# Side-chain swaps in a nanobody modeled against the protease Prp

The target was the ribosomal processing cysteine protease Prp from Sporolactobacillaceae.

Target sequence: MIQVQVKRTHERELQTVTITGHAEAGPYGYDLICAGVSAVTFGAVNAVEELCGVALDIEQSEDGGYLSCSIPESIQNNSREQVTLLLEGMLSSLRTIEASYSEHIQVNDRQGGGKRA

Starting nanobody, numbered sequentially along the chain: QVQLVESGGGVVQPGRSLRLSCAASGSTDSIDRMGWYRQAPGKQRELVASIFIRSGRTNYADSVKGRFTISRDNSKNTMYLQMNSLKPEDTAVYYCYARTYDFRPGAFARMYNYWGQGTQVTVSS

Structure prediction before any mutation:
Amino acid sequence: MIQVQVKRTHERELQTVTITGHAEAGPYGYDLICAGVSAVTFGAVNAVEELCGVALDIEQSEDGGYLSCSIPESIQNNSREQVTLLLEGMLSSLRTIEASYSEHIQVNDRQGGGKRA
Amino acid sequence: QVQLVESGGGVVQPGRSLRLSCAASGSTDSIDRMGWYRQAPGKQRELVASIFIRSGRTNYADSVKGRFTISRDNSKNTMYLQMNSLKPEDTAVYYCYARTYDFRPGAFARMYNYWGQGTQVTVSS
């Protein structure tokens, strides 16, 4: 199962998205859920850098079972809003996948839903 | 795999110009973007400029906007950084970089970054 963990600041600003695990929705190299998650995730990482001129802080494992994307603390407020919008769009896309494939991917964003009924 | 070789660094006076070159070889068709980072003594490596191969879009650090221009010669797999109006603050080792993606591994695609060995730029009177 793929786990998507969302970390936010005390003010609930998006800070880090961490993606771990494997979807196990097909043979190695033919897993369509992994392919979809990879396309959504790296598409958003690329869009942030290309459109906003901001390099995200990226950590990866050698075996491909771990990816962490963080908004750099040196970012200016206007750039942060644009970067946040693209990354929230990424999370929206991942939740769309989760809605159809809940056995293969889970999005955990505990602080994002706490206060605003 | 991608190999990157920089050239064009040197010692210049403030207000002068330099042009850096980066020649790419190997699996160059997979390159998604190229660019330049720099690292001054005692500081973190910072992005200077980048160029996205397919869109041609360019990005610059605020400290170099209007002075530096990144470009690429598609026929030679060579990227350039034209550095005008150089300041002492531009003194650093400049690294060419390239990024590729591999979508074949089991869980997530892999992002690969490749770096040149660096070329020294020194701006002093």
């Amino acid at each position: 199962m793929i786990q998507v963990q969302v970390k936010r600041t005390h003010e609930r600003e998006l800070q880090t998205v961490t993606i771990t695990g494997h979807a196990e929705a097909g043979p190695y190299g033919y897993d369509l859920i992994c392919a979809g998650v990879s396309a959504v995730t790296f598409g958003a990482v690329n869009a942030v850098e290309e459109l906003c001129g901001v390099a995200l802080d990226i950590e990866q494992s050698e075996d491909g079972g771990y990816l962490s994307c963080s908004i750099p603390e040196s970012i200016q407020n206007n750039s942060r809003e644009q970067v946040t919008l693209l990354l929230e769009g990424m999370l929206s896309s991942l939740r769309t996948i989760e809605a159809s494939y809940s056995e293969h991917i889970q999005v955990n964003d505990r602080q994002g839903g706490g206060k605003r009924a | 795999q991608v190999q990157l070789v920089e050239s064009g660094g040197g010692v210049v006076q403030p207000g002068r110009s330099l042009r850096l070159s980066c020649a790419a070889s190997g699996s160059t068709d997979s390159i998604d973007r190229m660019g330049w980072y720099r690292q001054a003594p005692g500081k973190q490596r910072e992005l200077v400029a980048s160029i996205f191969i397919r869109s041609g879009r360019t990005n610059y650090a605020d400290s170099v906007k209007g002075r530096f221009t990144i470009s690429r010669d598609n026929s030679k797999n060579t990227m350039y950084l034209q550095m005008n109006s150089l300041k002492p603050e531009d003194t650093a080792v400049y690294y060419c970089y390239a990024r590729t993606y591999d979508f074949r591994p089991g869980a997530f695609a892999r992002m690969y970054n490749y770096w040149g060995q660096g070329t020294q730029v020194t701006v002093s009177s």

All structures and binding outcomes were predicted by computation, and none was measured.

## 1. Variant R110I

Introducing R110I was predicted to leave binding about the same, so the starting design remained the current lead. In the binder's CDR3, R110 had rested against target E62 and hydrogen-bonded to its backbone, whereas isoleucine only grazed target Q60 and E62 to G64. The arginine's hydrogen bond apparently added little net benefit.

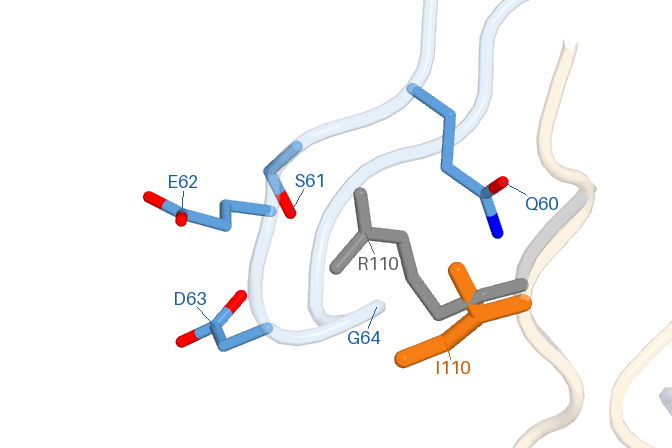
The R110I swap beside target Q60 to G64, with the old side chain in gray, the new one in orange and target residues in blue. In every panel, a dashed line is a polar contact in that particular model; some don't hold up in repeat predictions, and the text doesn't count them.

## 2. Variant R57H

When R57H was modeled, the complex was essentially unaffected, and the swap was not kept. Histidine preserved this CDR2 position's contact with target E50, including the hydrogen bond to its backbone, but lost target L51. The shorter side chain seemed to supply most of what arginine had offered here.

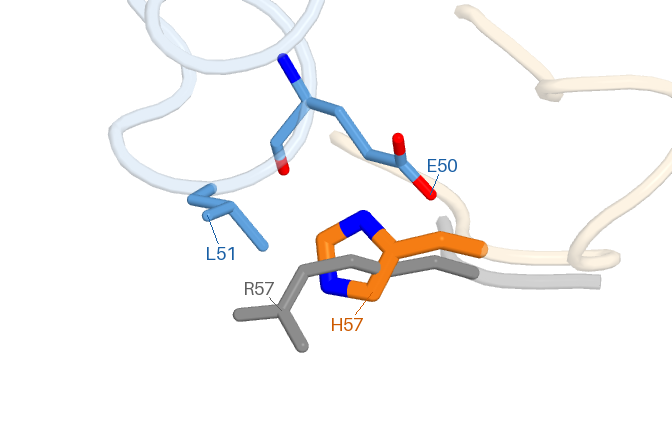
The R57H swap beside target E50 and L51.

## 3. Variant Y97R, F108Q, R110K

Together, Y97R, F108Q and R110K made for a worse predicted binder and were discarded. The complex could not be modeled reliably, leaving only the old CDR3 contacts to interpret. Binder Y97 had made no consistent contact, F108 had lain against target I19 and V37, and R110 had engaged target E62. A polar glutamine at a hydrophobic site was a plausible liability, though it was not tested alone.

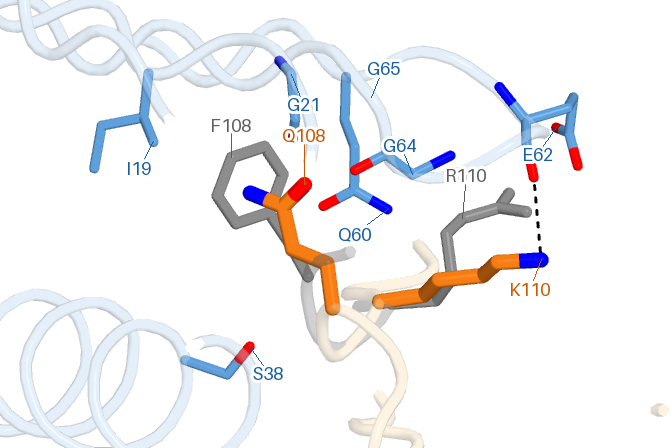
The F108Q and R110K swaps, with target residues including I19, S38 and E62.

## 4. Variant N59R, Y101F, F108L

With N59R, Y101F and F108L, predicted binding improved, and this variant became the current lead. In CDR2, R59 stayed against target G53 and hydrogen-bonded to the backbone of target E50 and L51, where asparagine had bonded to that of E49. In CDR3, F101 kept its ring against target F42 and N46 while giving up tyrosine's hydrogen bond to N46. Binder L108 retained target V37 but not I19.

Elsewhere, binder R57 gained a salt bridge to target E50, and binder F103 reached target A39. Better pairing with the acidic helix and an easier hydrophobic fit may both have helped, but this comparison could not separate them.

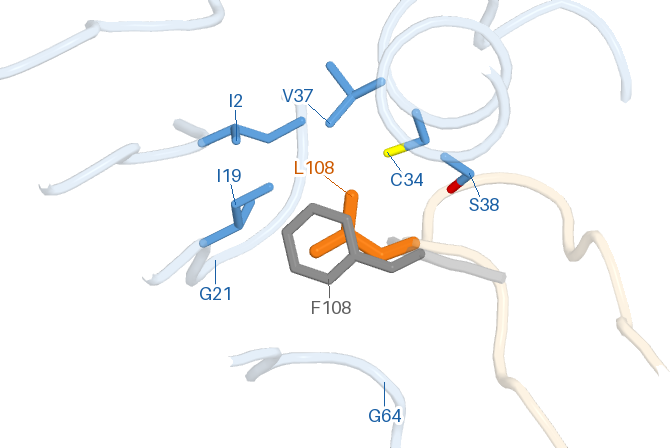
The F108L swap, with target residues including I2, I19, C34 and V37.

## 5. Variant F52R

Introducing F52R lowered predicted binding, and the current lead stood. The CDR2 phenylalanine had lain across target E49 and E50. Arginine formed a salt bridge with E50, as did binder R33, but binder S55 lost its hydrogen bond to that glutamate and binder R57 its close contact with it. The bond from binder D32 to target N46 also disappeared. Extra charge pairing apparently could not repay the loss of the ring and the surrounding interactions.

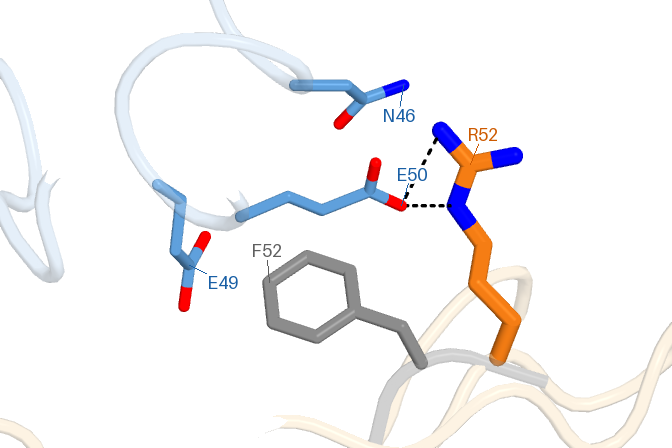
The F52R swap beside target N46, E49 and E50.

## 6. Variant F52E, L108T, M111D

When F52E, L108T and M111D were modeled, the complex was strongly destabilized, and none was retained. No dependable binding geometry emerged. In the current lead, F52 had covered target E49 and E50, L108 had met target V37, and M111 had lain against target F42 and I58. Likely costs included placing an acid beside glutamates and bringing polar or charged groups onto nonpolar surfaces.

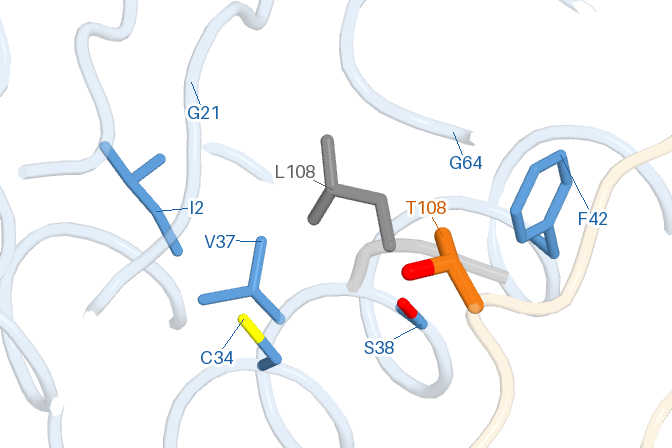
The L108T swap, with target residues including I2, C34 and V37.

## 7. Variant D32N, R110I

The pair D32N and R110I made for a better predicted binder, which became the current lead. In CDR1, N32 kept the hydrogen bond to target N46 while shedding a negative charge, a change that may suit this acidic helix. Binder I110 settled against target D63 and G64, replacing arginine's contacts along target Q60 to E62, and binder R33 lost its packing against target E49. R110I alone had been neutral in the starting design, so the gain could have reflected D32N, the pairing or the altered background.

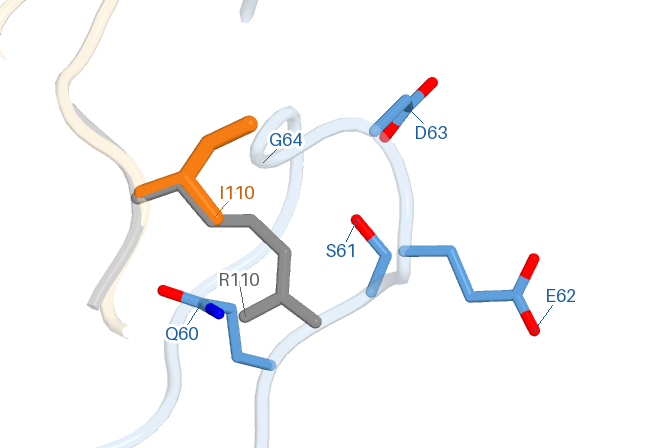
The R110I swap beside target Q60 to G64.

## 8. Variant L108F

With L108F, predicted binding deteriorated, so leucine stayed. Leucine had touched target C34 and V37, and phenylalanine added target I2, I19, T20, G21 and G64. Binder G106 gained a backbone hydrogen bond to target A23, but binder N32 lost its bond to target N46 and binder I110 left target D63. The larger ring may have fitted only by disturbing other parts of the interface, so its wider contact was a poor guide to the outcome.

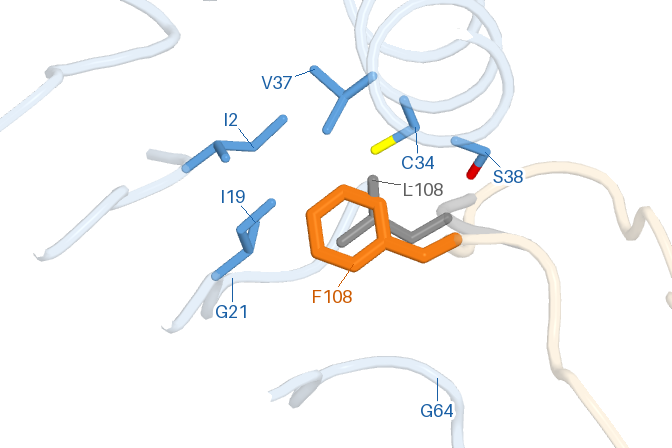
The L108F swap, with target residues including I2, I19, G21 and V37.

## 9. Variant L108G

Introducing L108G sharply lowered predicted binding, and the swap was dropped. Glycine removed the side chain that had met target C34 and V37, and the nanobody could no longer be placed with confidence. An unfilled hydrophobic site and a more flexible CDR3 were both plausible causes. Leucine had now outperformed both a larger and a smaller replacement.

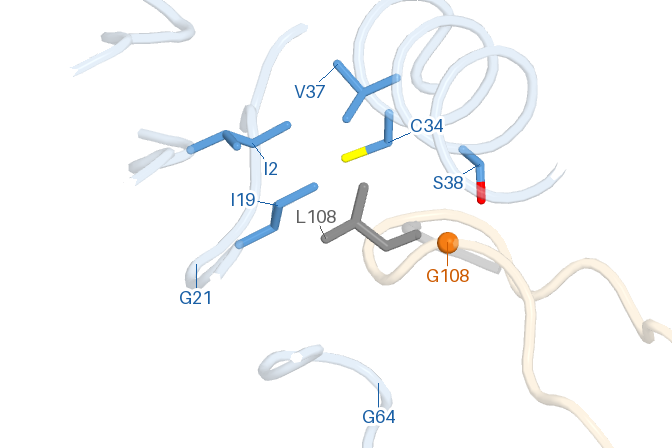
The L108G swap, with target residues including I2, C34 and V37.

## 10. Variant F101M, L108F, I110T

When F101M, L108F and I110T were modeled, the complex was greatly destabilized, leaving the current lead unchanged. Binder M101 kept target F42 but lost N46, and binder T110 only brushed the region around target E62. Binder F108 again made broad contact, now with a backbone hydrogen bond to target G64. The salt bridge from binder R57 to target E50 and the contact of binder F103 with target A39 both vanished. These losses probably compounded the cost already seen for L108F.

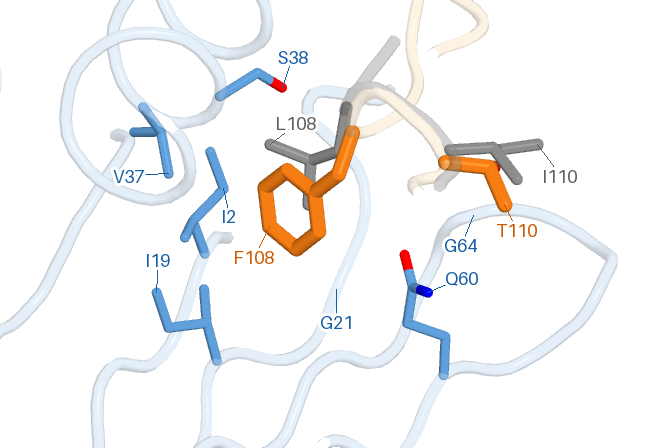
The L108F and I110T swaps, with target residues including I19, V37, Q60 and G64.

## 11. Variant R57Y, R104G

Combining R57Y and R104G made for a far worse predicted binder, which was set aside. Binder Y57 still lay against target E50 but could not form the salt bridge. In CDR3, R104 had only skimmed target D63, and glycine made no lasting contact. Binder P105 and G106 found new partners in target Y28, G29 and H22, while binder I110 lost target D63. Removing positive charge near acidic residues, or loosening the loop, could have explained the decline.

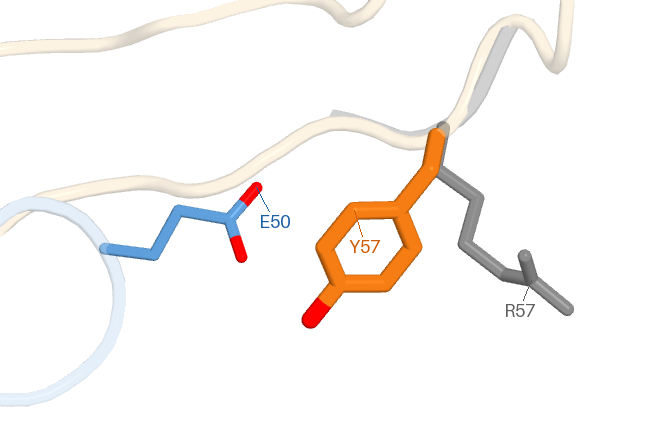
The R57Y swap beside target E50, with the old binder laid onto the new pose.

## 12. Variant S55R, F101W, G106N

With S55R, F101W and G106N, predicted binding deteriorated severely, and all were rejected. In CDR2, R55 lost serine's hydrogen bond to target E50 and found no stable partner. Binder W101 kept target F42 but not N46, while binder N106 engaged target H22 and Y28, where glycine had made only faint contacts nearby. Despite gains at binder L108 and A109, binder F103 left target S38 and A39, and binder N32 lost its bond to target N46. Each swap added bulk, which suggested crowding.

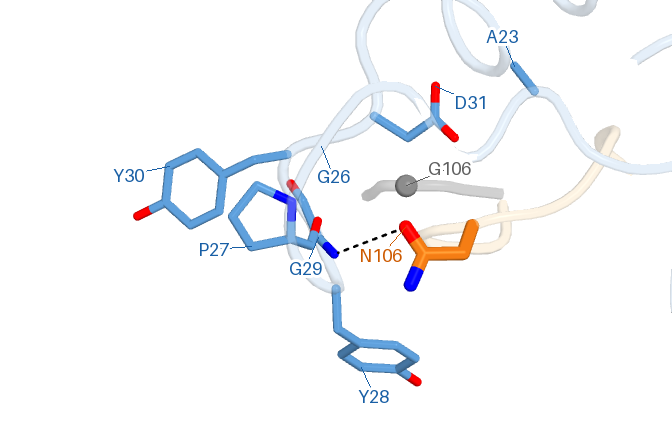
The G106N swap, with target residues including A23, Y28, Y30 and D31.

## 13. Variant Y112L

Introducing Y112L raised predicted binding, and the variant became the current lead. Neither tyrosine nor leucine at this CDR3 position touched the target consistently, so direct contacts did not explain the gain. Binder A107 newly met target A23, which hinted at an indirect effect on the shape of the loop.

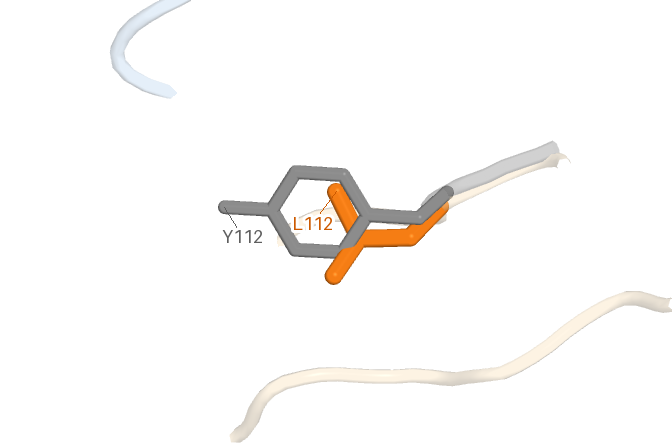
The Y112L swap, with no target residue close enough to be drawn.

## 14. Variant F101Y, L108F, I110R

When F101Y, L108F and I110R were modeled, the complex was destabilized, so these starting residues were not restored. Binder Y101 held target F42 without N46, and binder R110 exchanged target D63 and G64 for a hydrogen bond to the E62 backbone. Where leucine had met target I2 and V37, binder F108 spread toward target T41, F42 and L67. Binder G106 and A107 lost target E24 and A23, respectively, again consistent with a bulky residue at 108 unsettling its neighbors.

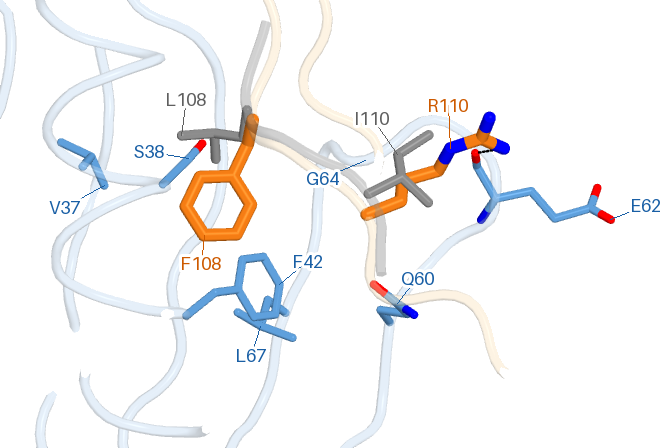
The L108F and I110R swaps, with target residues including V37, F42, E62 and L67.

## 15. Variant R57L, G106T, I110P

Together, R57L, G106T and I110P made for a much worse predicted binder and were not carried forward. The model gave no trustworthy arrangement of the complex. Leucine could not reproduce the salt bridge from binder R57 to target E50. Threonine and proline both restrict the backbone, and may have distorted CDR3 where G106 had bonded to target E24 and I110 had met target D63 and G64.

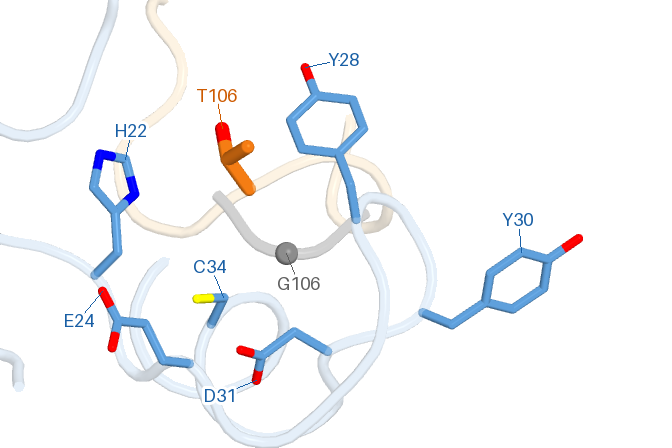
The G106T swap, with target residues including H22, E24 and Y28.

## 16. Variant R99L, F101G, M111V

With R99L, F101G and M111V, predicted binding deteriorated, and the current lead was kept. In CDR3, L99 traded a salt bridge with target E49 for nonpolar contact with target F42 and V45, while G101 scarcely reached F42. Binder V111 met target F42 and L67 but lost target I58 and the hydrogen bond to Q60. The nanobody shifted, gaining CDR1 contacts but losing CDR2 contacts with target E49 and E50, apparently an unfavorable exchange.

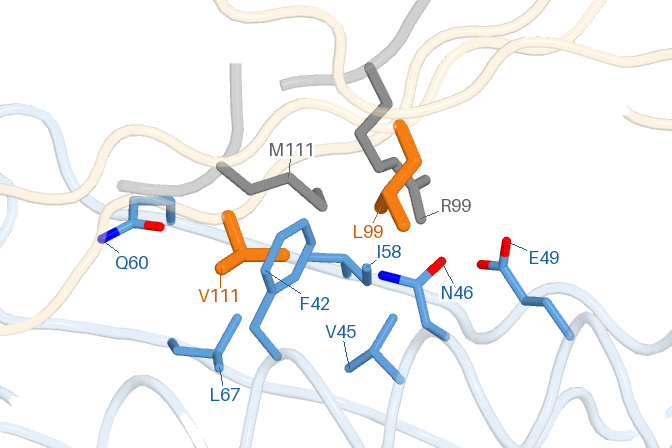
The M111V and R99L swaps, with target residues including F42, V45, E49 and I58.

## What the predictions favor against Prp

Variant 13 was the best design overall. It carried D32N, N59R, Y101F, F108L, R110I and Y112L, had a confidently modeled interface, and was predicted to bind far better than the start.

Final sequence: QVQLVESGGGVVQPGRSLRLSCAASGSTDSINRMGWYRQAPGKQRELVASIFIRSGRTRYADSVKGRFTISRDNSKNTMYLQMNSLKPEDTAVYYCYARTFDFRPGALAIMLNYWGQGTQVTVSS

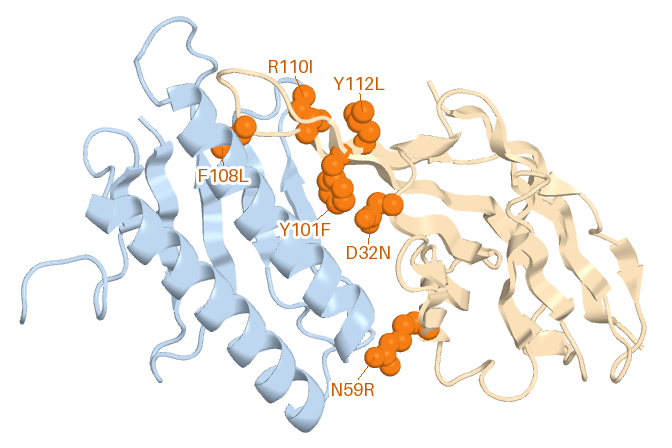
The whole final complex, with the target in pale blue, the binder in pale orange and side chains that differ from the start as orange spheres.

Around target E49 and E50, the predictions favored positive and hydrogen-bonding side chains together with an aromatic ring. Binder R33 and R99 paired with E49, R57 paired with E50, and R59 bonded to the nearby target backbone. The small binder S55 bonded to target E50, the neutral N32 to target N46, and F52 covered both glutamates. Arginine in place of that ring was disfavored despite its complementary charge.

In CDR3, the predictions favored hydrophobic side chains of suitable size: F101 and M111 against target F42, F103 against target S38 and A39, and L108 against target I2 and V37. Binder I110 lay against target D63 and G64, while G106, A109 and M111 contributed backbone hydrogen bonds. Single swaps directly supported binder F52, L108 and L112, the last without steady target contact; the other preferences rested on combined swaps or modeled contacts alone.

The predictions argued against phenylalanine or glycine at binder position 108. They also disfavored combinations that put polar residues at 108 or 111, enlarged 55 or 106, or made 57 hydrophobic.